# Reading Mutations at the Interface of a Minibinder and a Bacterial Thioesterase

The target is a thioesterase family protein from a Gammaproteobacteria bacterium. The minibinder covers a surface with three neighboring parts. One is a target strand running from His12 to Arg17, whose exposed edge can pair with a strand of the binder. Beside it lies a second strand, Glu81 to Arg83, which places a negative and a positive charge close together. The third part is helical: Glu21, Trp22, Tyr33, Leu36 and Val40 form a largely greasy patch with an acid at its rim, and Asn44 and Glu48 continue toward a more polar end.

Both the structures and the rankings described here are computed, and no binding has been measured.

Target sequence: MHDHSAARNGIHVSTLRVVPEWLDYNGHMNVAYYSLAFDVAGENFVKELGMGEDYTARTRNSWMVVEAHITYQNEARLDEELRISSRALAASPKAAHLYQEMYRGEELLATQEQLVLHVSLETRRSSPFEAEVYANLEAAIGKQAHLAVPEWVGRTIGIRKKD

Starting binder sequence: MYRYTANVEFYKWDGKRKKFKFIDEKPVTIIKPTDDVTLAWYMYFEEVDTDADAIIVEDWDKEEL

The predicted pose of the binder on its target:
């Protein structure tokens, strides 16, 4: 049985190109497609932790995003390549705190912070992660725990006064 | 210099279905001058000859040379 060491290395990686359909009238990537790009990356991160479609079919358990924050730092345009990192910052037996960054080269374009809840589709209530999945999640958290907490984590929406 | 290995999945955007469609999967080894794994695979995607609109990098490993 092969171990999914990439998820346990703490950072999941995806890279995408901005396609013409994603653009608004100004030639910039539409806000909705930032979310789609983050979702694609996040779903693959969760799958690498052991919670893909097969997991849900077998166990009748799934993920539910219960809170999300996105910051938009810079716009993306046609044919630009985006790199997305996904990592888990913390977990409890039933929930995980996820953080994602989207870059163009070395320029930060957007961030997403999510609280996700493990749920039973049978009961429609939160439920504990299965043991193997929780172990993968804890390993992933541990591998990135030495990194500085990103500035964007935990920010509240508001008008900031300078000085 | 860093050596990265991974299983790389390649996807093409399907505008009719509004989702990415899997097109290929293969093991890839690259050598890049950065210890930032996301930048390393970004550089790979810029260089690779592919029809793909996205790659997903699975089971990656990193070794300093």
């Amino acid at each position: 049985m092969h171990d999914h060491s990439a998820a346990r290395n703490g950072i999941h990686v995806s890279t995408l190109r901005v396609v013409p359909e994603w653009l608004d009238y100004n030639g910039h990537m539409n806000v909705a497609y930032y979310s789609l790009a983050f979702d694609v990356a996040g779903e693959n991160f969760v799958k690498e932790l052991g919670m893909g479609e097969d997991y849900t079919a077998r166990t009748r358990n799934s993920w539910m995003v219960v809170e999300a924050h996105i910051t938009y730092q810079n716009e993306a345009r046609l044919d630009e390549e985006l790199r997305i990192s996904s990592r888990a910052l913390a977990a409890s037996p039933k929930a995980a705190h996820l953080y994602q960054e989207m870059y163009r080269g070395e320029e930060l374009l957007a961030t997403q912070e999510q609280l996700v809840l493990h749920v039973s589709l049978e009961t429609r209530r939160s439920s504990p992660f299965e043991a193997e999945v929780y172990a993968n999640l804890e390993a992933a958290i541990g591998k990135q725990a030495h990194l500085a907490v990103p500035e964007w984590v935990g920010r509240t929406i508001g008008i900031r006064k300078k000085d | 210099m860093y050596r990265y290995t991974a299983n790389v999945e390649f996807y093409k955007w399907d505008g009719k279905r509004k989702k990415f469609k899997f097109i290929d999967e293969k093991p890839v080894t690259i050598i890049k001058p950065t210890d930032d794994v996301t930048l390393a695979w970004y550089m790979y995607f810029e260089e690779v000859d592919t029809d793909a609109d996205a790659i997903i990098v699975e089971d990656w490993d990193k070794e300093e040379l």

In the starting model, the binder's first helix lies over the Glu81 to Arg83 strand, its third strand pairs with the target's edge strand, and its first two strands reach the helical patch. Each step below tests one or two mutations on the incumbent, the best design so far. At each one, try to guess the outcome from the chemistry before reading on.

Step 1. The mutation is Trp13→Met, on the binder's first strand. It is strongly disfavored by the calculation, so the starting design remains the incumbent. Trp13 lies against the target's Val19, Glu21, Trp22, Tyr33 and Leu36, and also hydrogen-bonds to Glu21. The methionine variant gives no trustworthy pose, so its contacts cannot be compared. A likely reason is that methionine is greasy but lacks the broad aromatic surface that suits this patch.

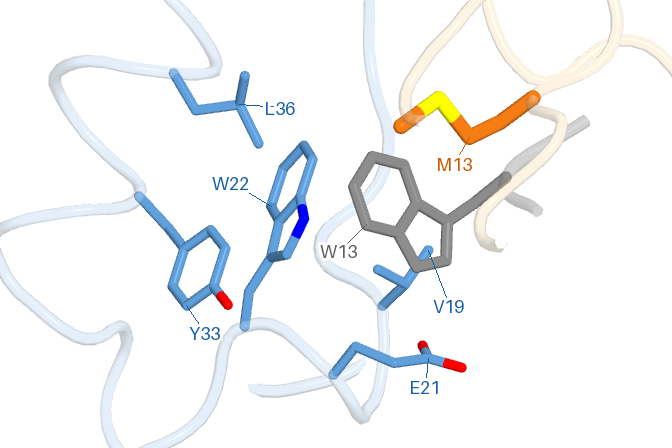
Trp13→Met, with the old side chain in gray, the new one in orange, and the target's Val19, Glu21, Trp22, Tyr33 and Leu36 in blue. Throughout, dashed lines are the polar contacts of just the one model drawn; the description keeps to bonds found in a majority of the models.

Step 2. Two mutations come together: Tyr42→Glu on the first helix and Ile55→Asn on the third strand. The pair is computed to be highly unfavorable, and the incumbent stays. Tyr42 touches the target's Glu81, Arg83 and Gly105, and its side chain hydrogen-bonds to the backbone of Gly105. Ile55 lies on Thr15 and pairs with it backbone to backbone. No reliable pose emerges for the variant. An acid at position 42 probably suffers from the nearby Glu81, but the two changes cannot be judged separately.

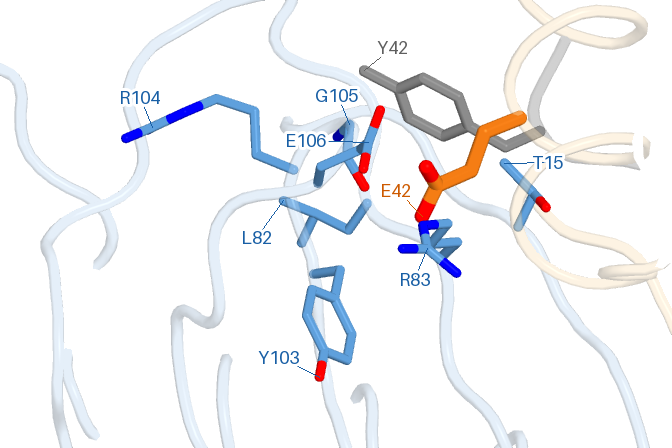
Tyr42→Glu laid onto the earlier design's pose, near the target's Thr15, Leu82, Arg83, Tyr103, Arg104, Gly105 and Glu106.

Step 3. The mutations are Asp36→Ile, in the loop before the first helix, and Glu46→Asn, near that helix's end. Together they come out far behind in the prediction, and neither is kept. Asp36 forms a salt bridge with the target's Arg83. Glu46 sits on Glu81, a like charge, although its backbone also hydrogen-bonds there. The model does not settle on a dependable pose. Isoleucine cannot replace the charge that pairs with Arg83, which may explain part of the loss; the share due to asparagine is unknown.

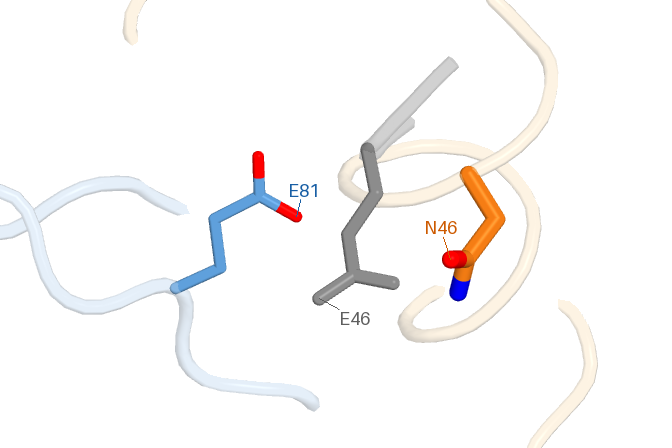
Glu46→Asn laid onto the earlier design's pose, beside the target's Glu81.

Step 4. Here Phe45→Met on the first helix joins Ala54→Lys on the third strand. The combination is predicted to be very harmful, so the incumbent is unchanged. Phe45 covers the target's Thr15, Leu16, Arg17 and Glu81, with a backbone hydrogen bond to Arg17, while Ala54 rests on Leu16. Again there is no pose to rely on. A charged lysine beside greasy Leu16 is a plausible problem, though the loss of the aromatic ring may matter as much.

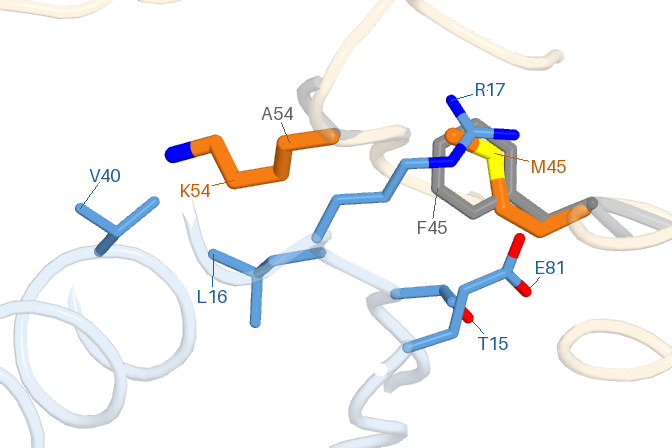
Phe45→Met and Ala54→Lys laid onto the earlier design's pose, near the target's Thr15, Leu16, Arg17, Val40 and Glu81.

Step 5. Tyr42→Phe is tested alone, removing only a hydroxyl group. The calculation disfavors it by a wide margin, and tyrosine stays. In the incumbent, the side chain of Tyr42 hydrogen-bonds to the backbone of the target's Gly105. Phenylalanine keeps the ring but cannot make that bond, which probably accounts for much of the penalty. The variant's own pose is too uncertain to show more.

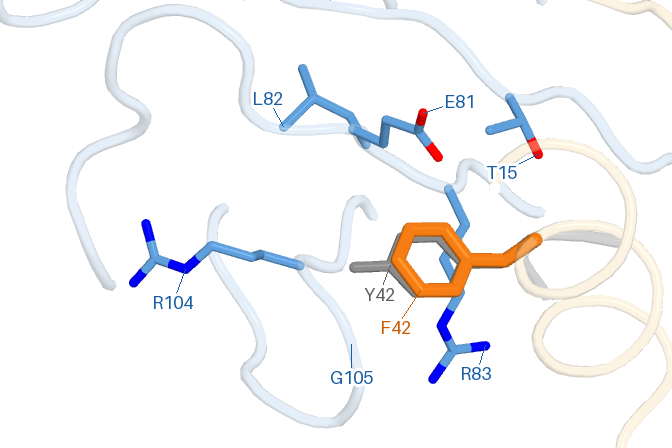
Tyr42→Phe, with the target's Thr15, Glu81, Leu82, Arg83, Arg104 and Gly105.

Step 6. Thr38→Ser trims a methyl group from the first helix. It comes out ahead in the prediction and is carried forward into a new incumbent. Thr38 touches the target's Val13 and Ser85 and hydrogen-bonds to Arg83. Ser38 keeps that hydrogen bond and the Val13 contact, and lies against Arg83 instead of Ser85. Elsewhere, the binder's Trp41 loses its contact with Val13. The smaller side chain may simply fit more easily here, but the contacts do not fully explain the gain.

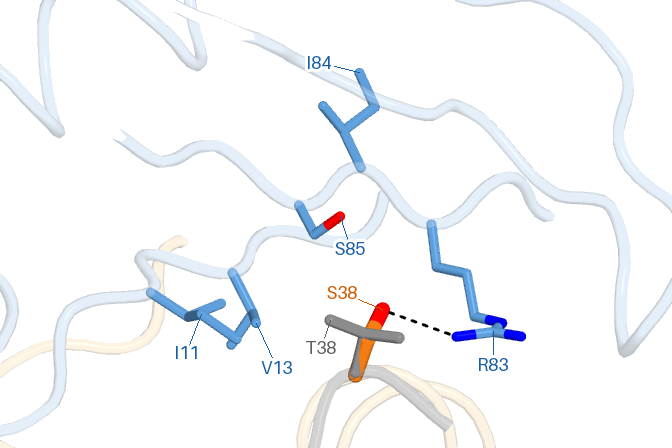
Thr38→Ser, with the target's Ile11, Val13, Arg83, Ile84 and Ser85.

Step 7. Glu58→Asn, on the third strand, replaces an acid with a neutral polar side chain. It is computed to be favorable, and Asn58 joins Ser38 in the incumbent. Glu58 sits close to the target's Glu48, where like charges repel. Asn58 still touches Glu48 but gains a hydrogen bond to His12, and the backbone of neighboring Val57 gains one to His12 as well. A contact between Leu39 and the target's Glu106 disappears. Relief of the repulsion is the likeliest cause.

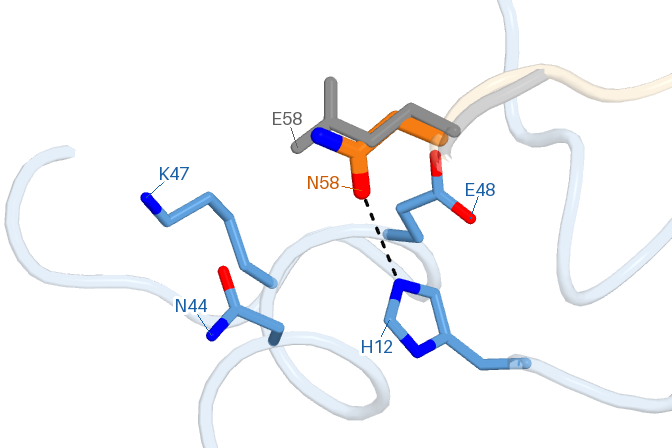
Glu58→Asn, with the target's His12, Asn44, Lys47 and Glu48.

Step 8. Two mutations arrive together: Glu46→Gln on the first helix and Ala54→Met on the third strand. The pair is predicted to be helpful, and both are carried forward. Gln46 still lies against the target's Glu81, without the like charge but also without the earlier backbone hydrogen bond. Met54 keeps Ala54's contact with Leu16 and adds Val40, while the binder's Phe20 now reaches Leu36. Less repulsion and more greasy contact both make sense, but nothing here separates their contributions.

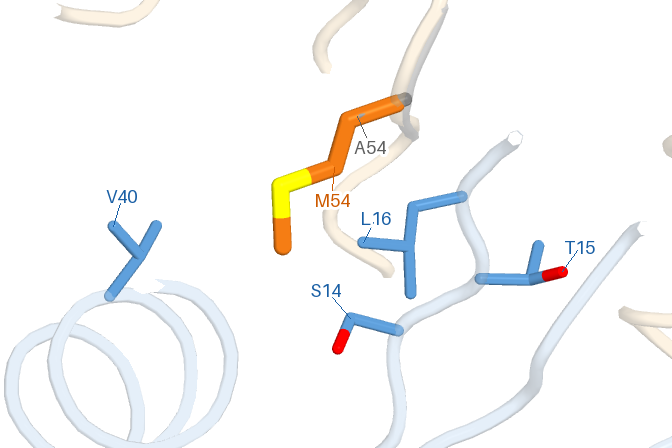
Ala54→Met, with the target's Ser14, Thr15, Leu16 and Val40.

Step 9. Trp13→Met returns on the new incumbent, accompanied by Ala52→Tyr in the loop before the third strand. The pair falls far behind in the prediction, and the incumbent holds. This time there is a pose to inspect. Met13 still meets the target's Val19, Glu21 and Trp22 but loses Tyr33 and Leu36. Tyr52 loses the backbone hydrogen bond that Ala52 makes to Arg17, and Phe20 lets go of Leu36 and Val40. Methionine's smaller reach over the greasy patch fits the result, though Tyr52 may share the blame.

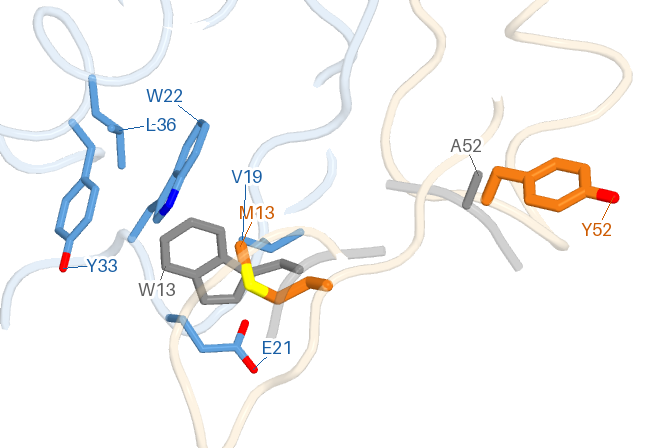
Trp13→Met and Ala52→Tyr, with the target's Val19, Glu21, Trp22, Tyr33 and Leu36.

Step 10. Gln46→Pro places a proline on the first helix. It is computed to be highly unfavorable, so Gln46 stays. Pro46 still touches the target's Glu81, so the local contact does not explain the drop. Losses appear elsewhere: Phe45 leaves Glu81, Asp59 loses its backbone hydrogen bond to Glu48, and Trp60 leaves Ile11. Proline often disturbs helices, and that is the probable reason.

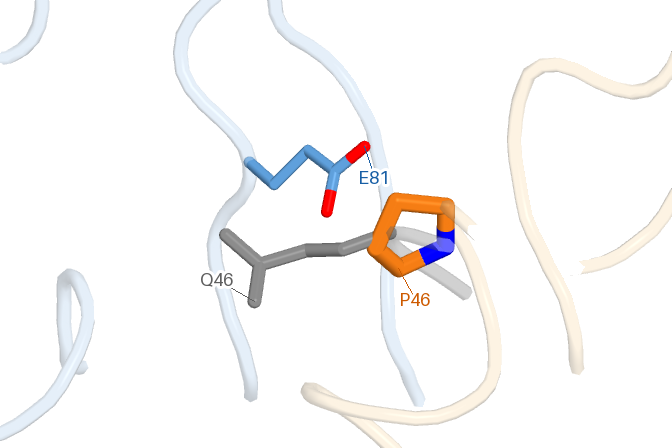
Gln46→Pro, beside the target's Glu81.

Step 11. The mutations are Tyr42→Gln on the first helix and Val57→Glu on the third strand. Together they are strongly disfavored by the calculation, and neither is kept. In the incumbent, Tyr42's side chain hydrogen-bonds to the backbones of the target's Glu81 and Gly105 and also touches Leu82 and Arg83. Gln42 bonds to Arg83 instead and abandons Gly105. Glu57 retains only a faint contact with Val13 and loses Val57's backbone hydrogen bonds to Val13 and His12. A charge facing greasy Val13 is a poor match, but the two losses remain entangled.

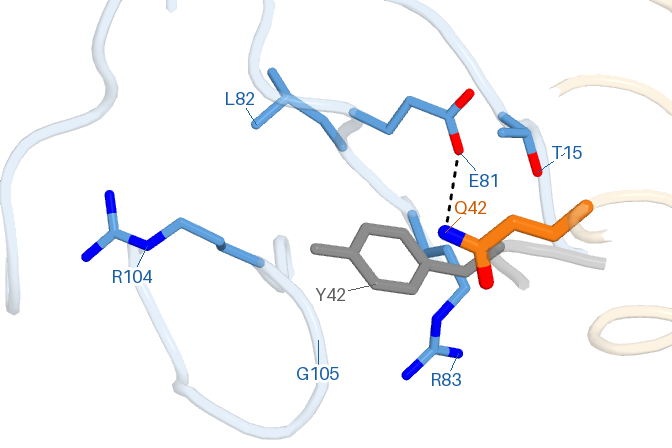
Tyr42→Gln, with the target's Thr15, Glu81, Leu82, Arg83, Arg104 and Gly105.

Step 12. Ser38→Thr restores the methyl group on the first helix. It is predicted to be harmful, and serine is retained. Thr38 keeps the hydrogen bond to the target's Arg83 and regains contact with Ser85, while Trp41 touches Val13 again. Against that, Phe45 leaves Glu81 and Val57 loses its backbone hydrogen bond to His12. The preference for the smaller residue matches the earlier exchange at this position, though the contacts only hint at why.

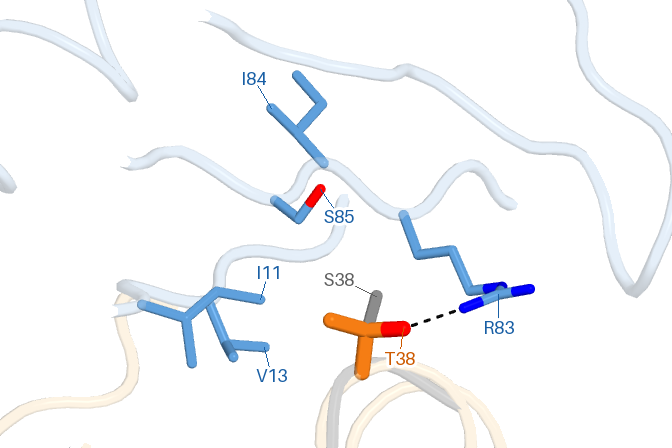
Ser38→Thr, with the target's Ile11, Val13, Arg83, Ile84 and Ser85.

Step 13. Phe45→Tyr on the first helix is paired with Asp59→Ser in the loop after the third strand. The pair comes out behind in the prediction, and the incumbent remains. Tyr45 keeps Thr15, Leu16 and Glu81 on the target but loses Arg17. Ser59 still touches Ser5, but Asp59's salt bridge with Arg8 is gone, along with its backbone hydrogen bonds to Ser5 and Glu48. Losing the charge that pairs with Arg8 is a reasonable explanation, but the effect of Tyr45 cannot be isolated.

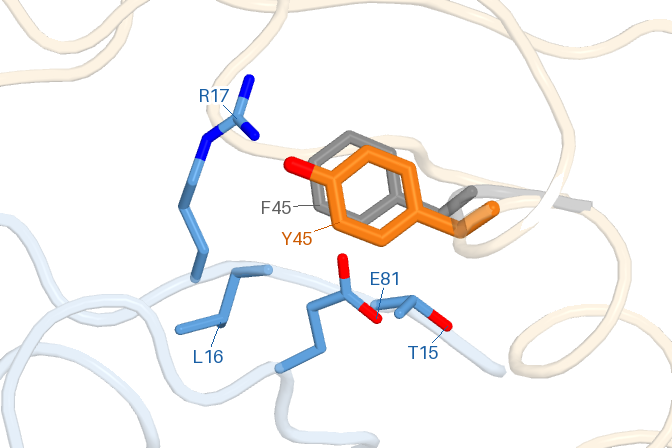
Phe45→Tyr, with the target's Thr15, Leu16, Arg17 and Glu81.

Step 14. Asp53→Pro alters the beginning of the third strand. The calculation disfavors it, and Asp53 stays. Oddly, Pro53 keeps the backbone pairing with the target's Arg17 and the contact with Val19. The losses are more distant: Phe20 leaves Leu36, Asp36 loses its salt bridge with Arg83, and Ile55 leaves Thr15. Proline's rigidity may unsettle the strand, but the contacts at position 53 do not account for the result.

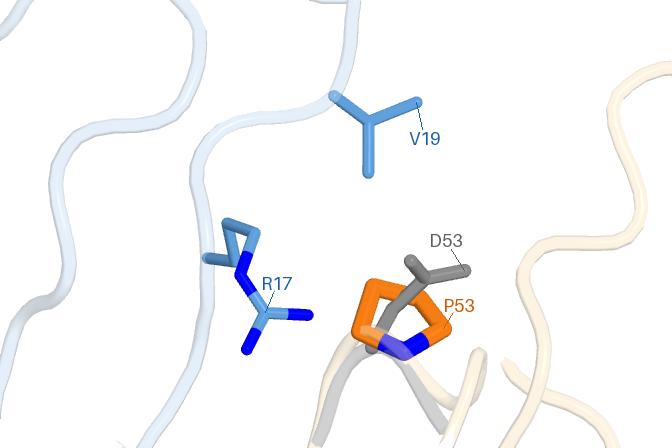
Asp53→Pro, with the target's Arg17 and Val19.

Step 15. Val57→Asn is tested alone on the third strand. It is computed to be highly unfavorable, and valine is kept. Val57 lies on the target's Val13, pairs with it backbone to backbone, and makes a backbone hydrogen bond to His12. Asn57 loses both kinds of bond and keeps only a marginal contact with Val13. A polar side chain is probably a poor partner for a greasy valine.

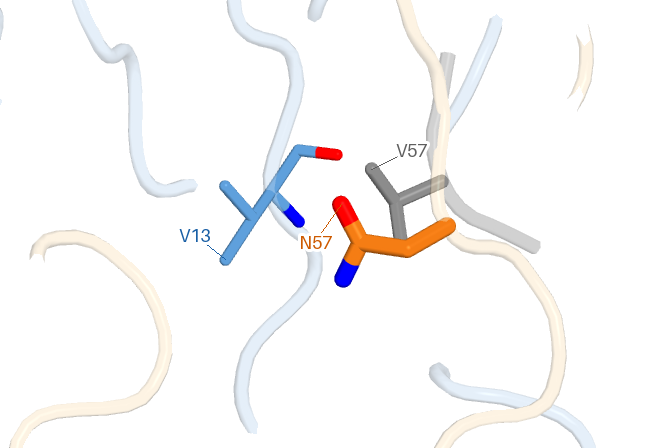
Val57→Asn, with the target's Val13.

Step 16. Phe45→Thr on the first helix combines with Val57→His on the third strand. The prediction places the pair far behind, and both are dropped. Thr45 keeps Thr15 but loses the target's Leu16, Arg17 and Glu81. His57 retains its pairing and contact with Val13, though not the backbone hydrogen bond to His12. Asp36 also loses its salt bridge with Arg83. Threonine is too small to cover what phenylalanine covers, which likely contributes, but His57 is not cleared.

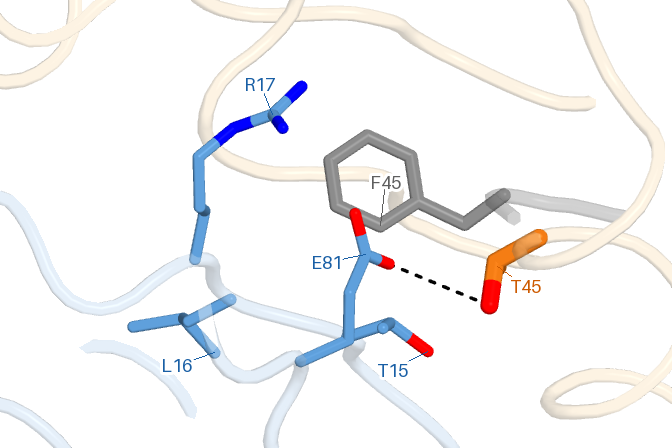
Phe45→Thr, with the target's Thr15, Leu16, Arg17 and Glu81.

Step 17. Asn58→Lys puts a positive charge on the third strand, near the target's Glu48. It is predicted to be harmful, and asparagine stays. Lys58 touches Glu48, yet the model shows no salt bridge. The hydrogen bond from Asn58 to His12 is lost, as are the backbone bonds from Val57 to His12 and from Asp59 to Glu48. Losing asparagine's polar contact with His12 seems to outweigh any attraction between the charges.

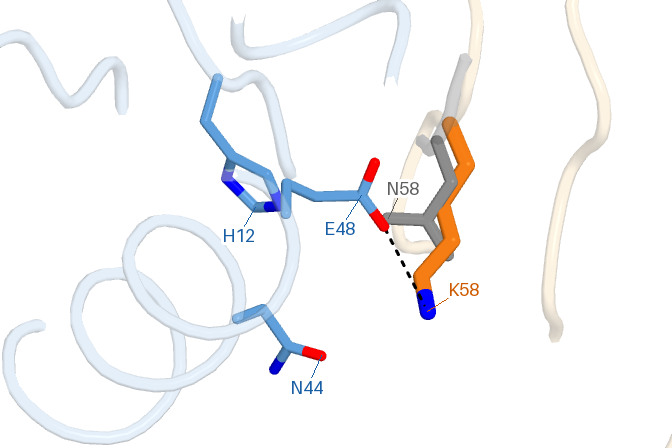
Asn58→Lys, with the target's His12, Asn44 and Glu48.

The best design overall is therefore the incumbent from Step 8, which carries Ser38, Gln46, Met54 and Asn58. It ranks far ahead of the starting design in the prediction, with a confidently modelled interface.

Final binder sequence: MYRYTANVEFYKWDGKRKKFKFIDEKPVTIIKPTDDVSLAWYMYFQEVDTDADMIIVNDWDKEEL

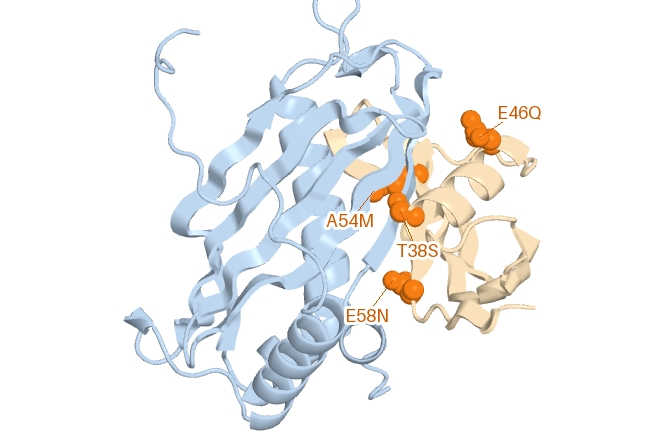
The whole final complex, with the target in pale blue, the binder in pale orange, and the side chains that differ from the start as orange spheres.

What does this target want from a binder? The predictions favor a broad aromatic side chain at position 13, where tryptophan covers the helical patch around Trp22, Tyr33 and Leu36; methionine fails there both alone and in company. At position 42 they favor tyrosine, which combines a ring with a hydrogen bond to the backbone of Gly105. Removing the hydroxyl alone is costly, and glutamate and glutamine also fail, though only in pairs.

Along the edge strand, position 57 wants a greasy residue against Val13. Asparagine fails alone, while glutamate and histidine fail in combinations. Position 58 wants a neutral polar residue: asparagine beats both glutamate and lysine. At position 38, serine beats threonine in both directions of the exchange.

Other lessons are less certain. Phenylalanine at position 45 survives every challenge, but each came with a second mutation. Gln46 and Met54 succeed together, so their separate merits are unknown. Asp36 and Asp59 appear useful for pairing with Arg83 and Arg8, though both were tested only in pairs.

What to avoid, on these predictions, is proline at position 46 or 53, and a small or polar replacement where a side chain covers greasy surface. Extra acids near Glu48 or Glu81 look risky too. An opposite charge is no guaranteed remedy, as lysine at position 58 shows.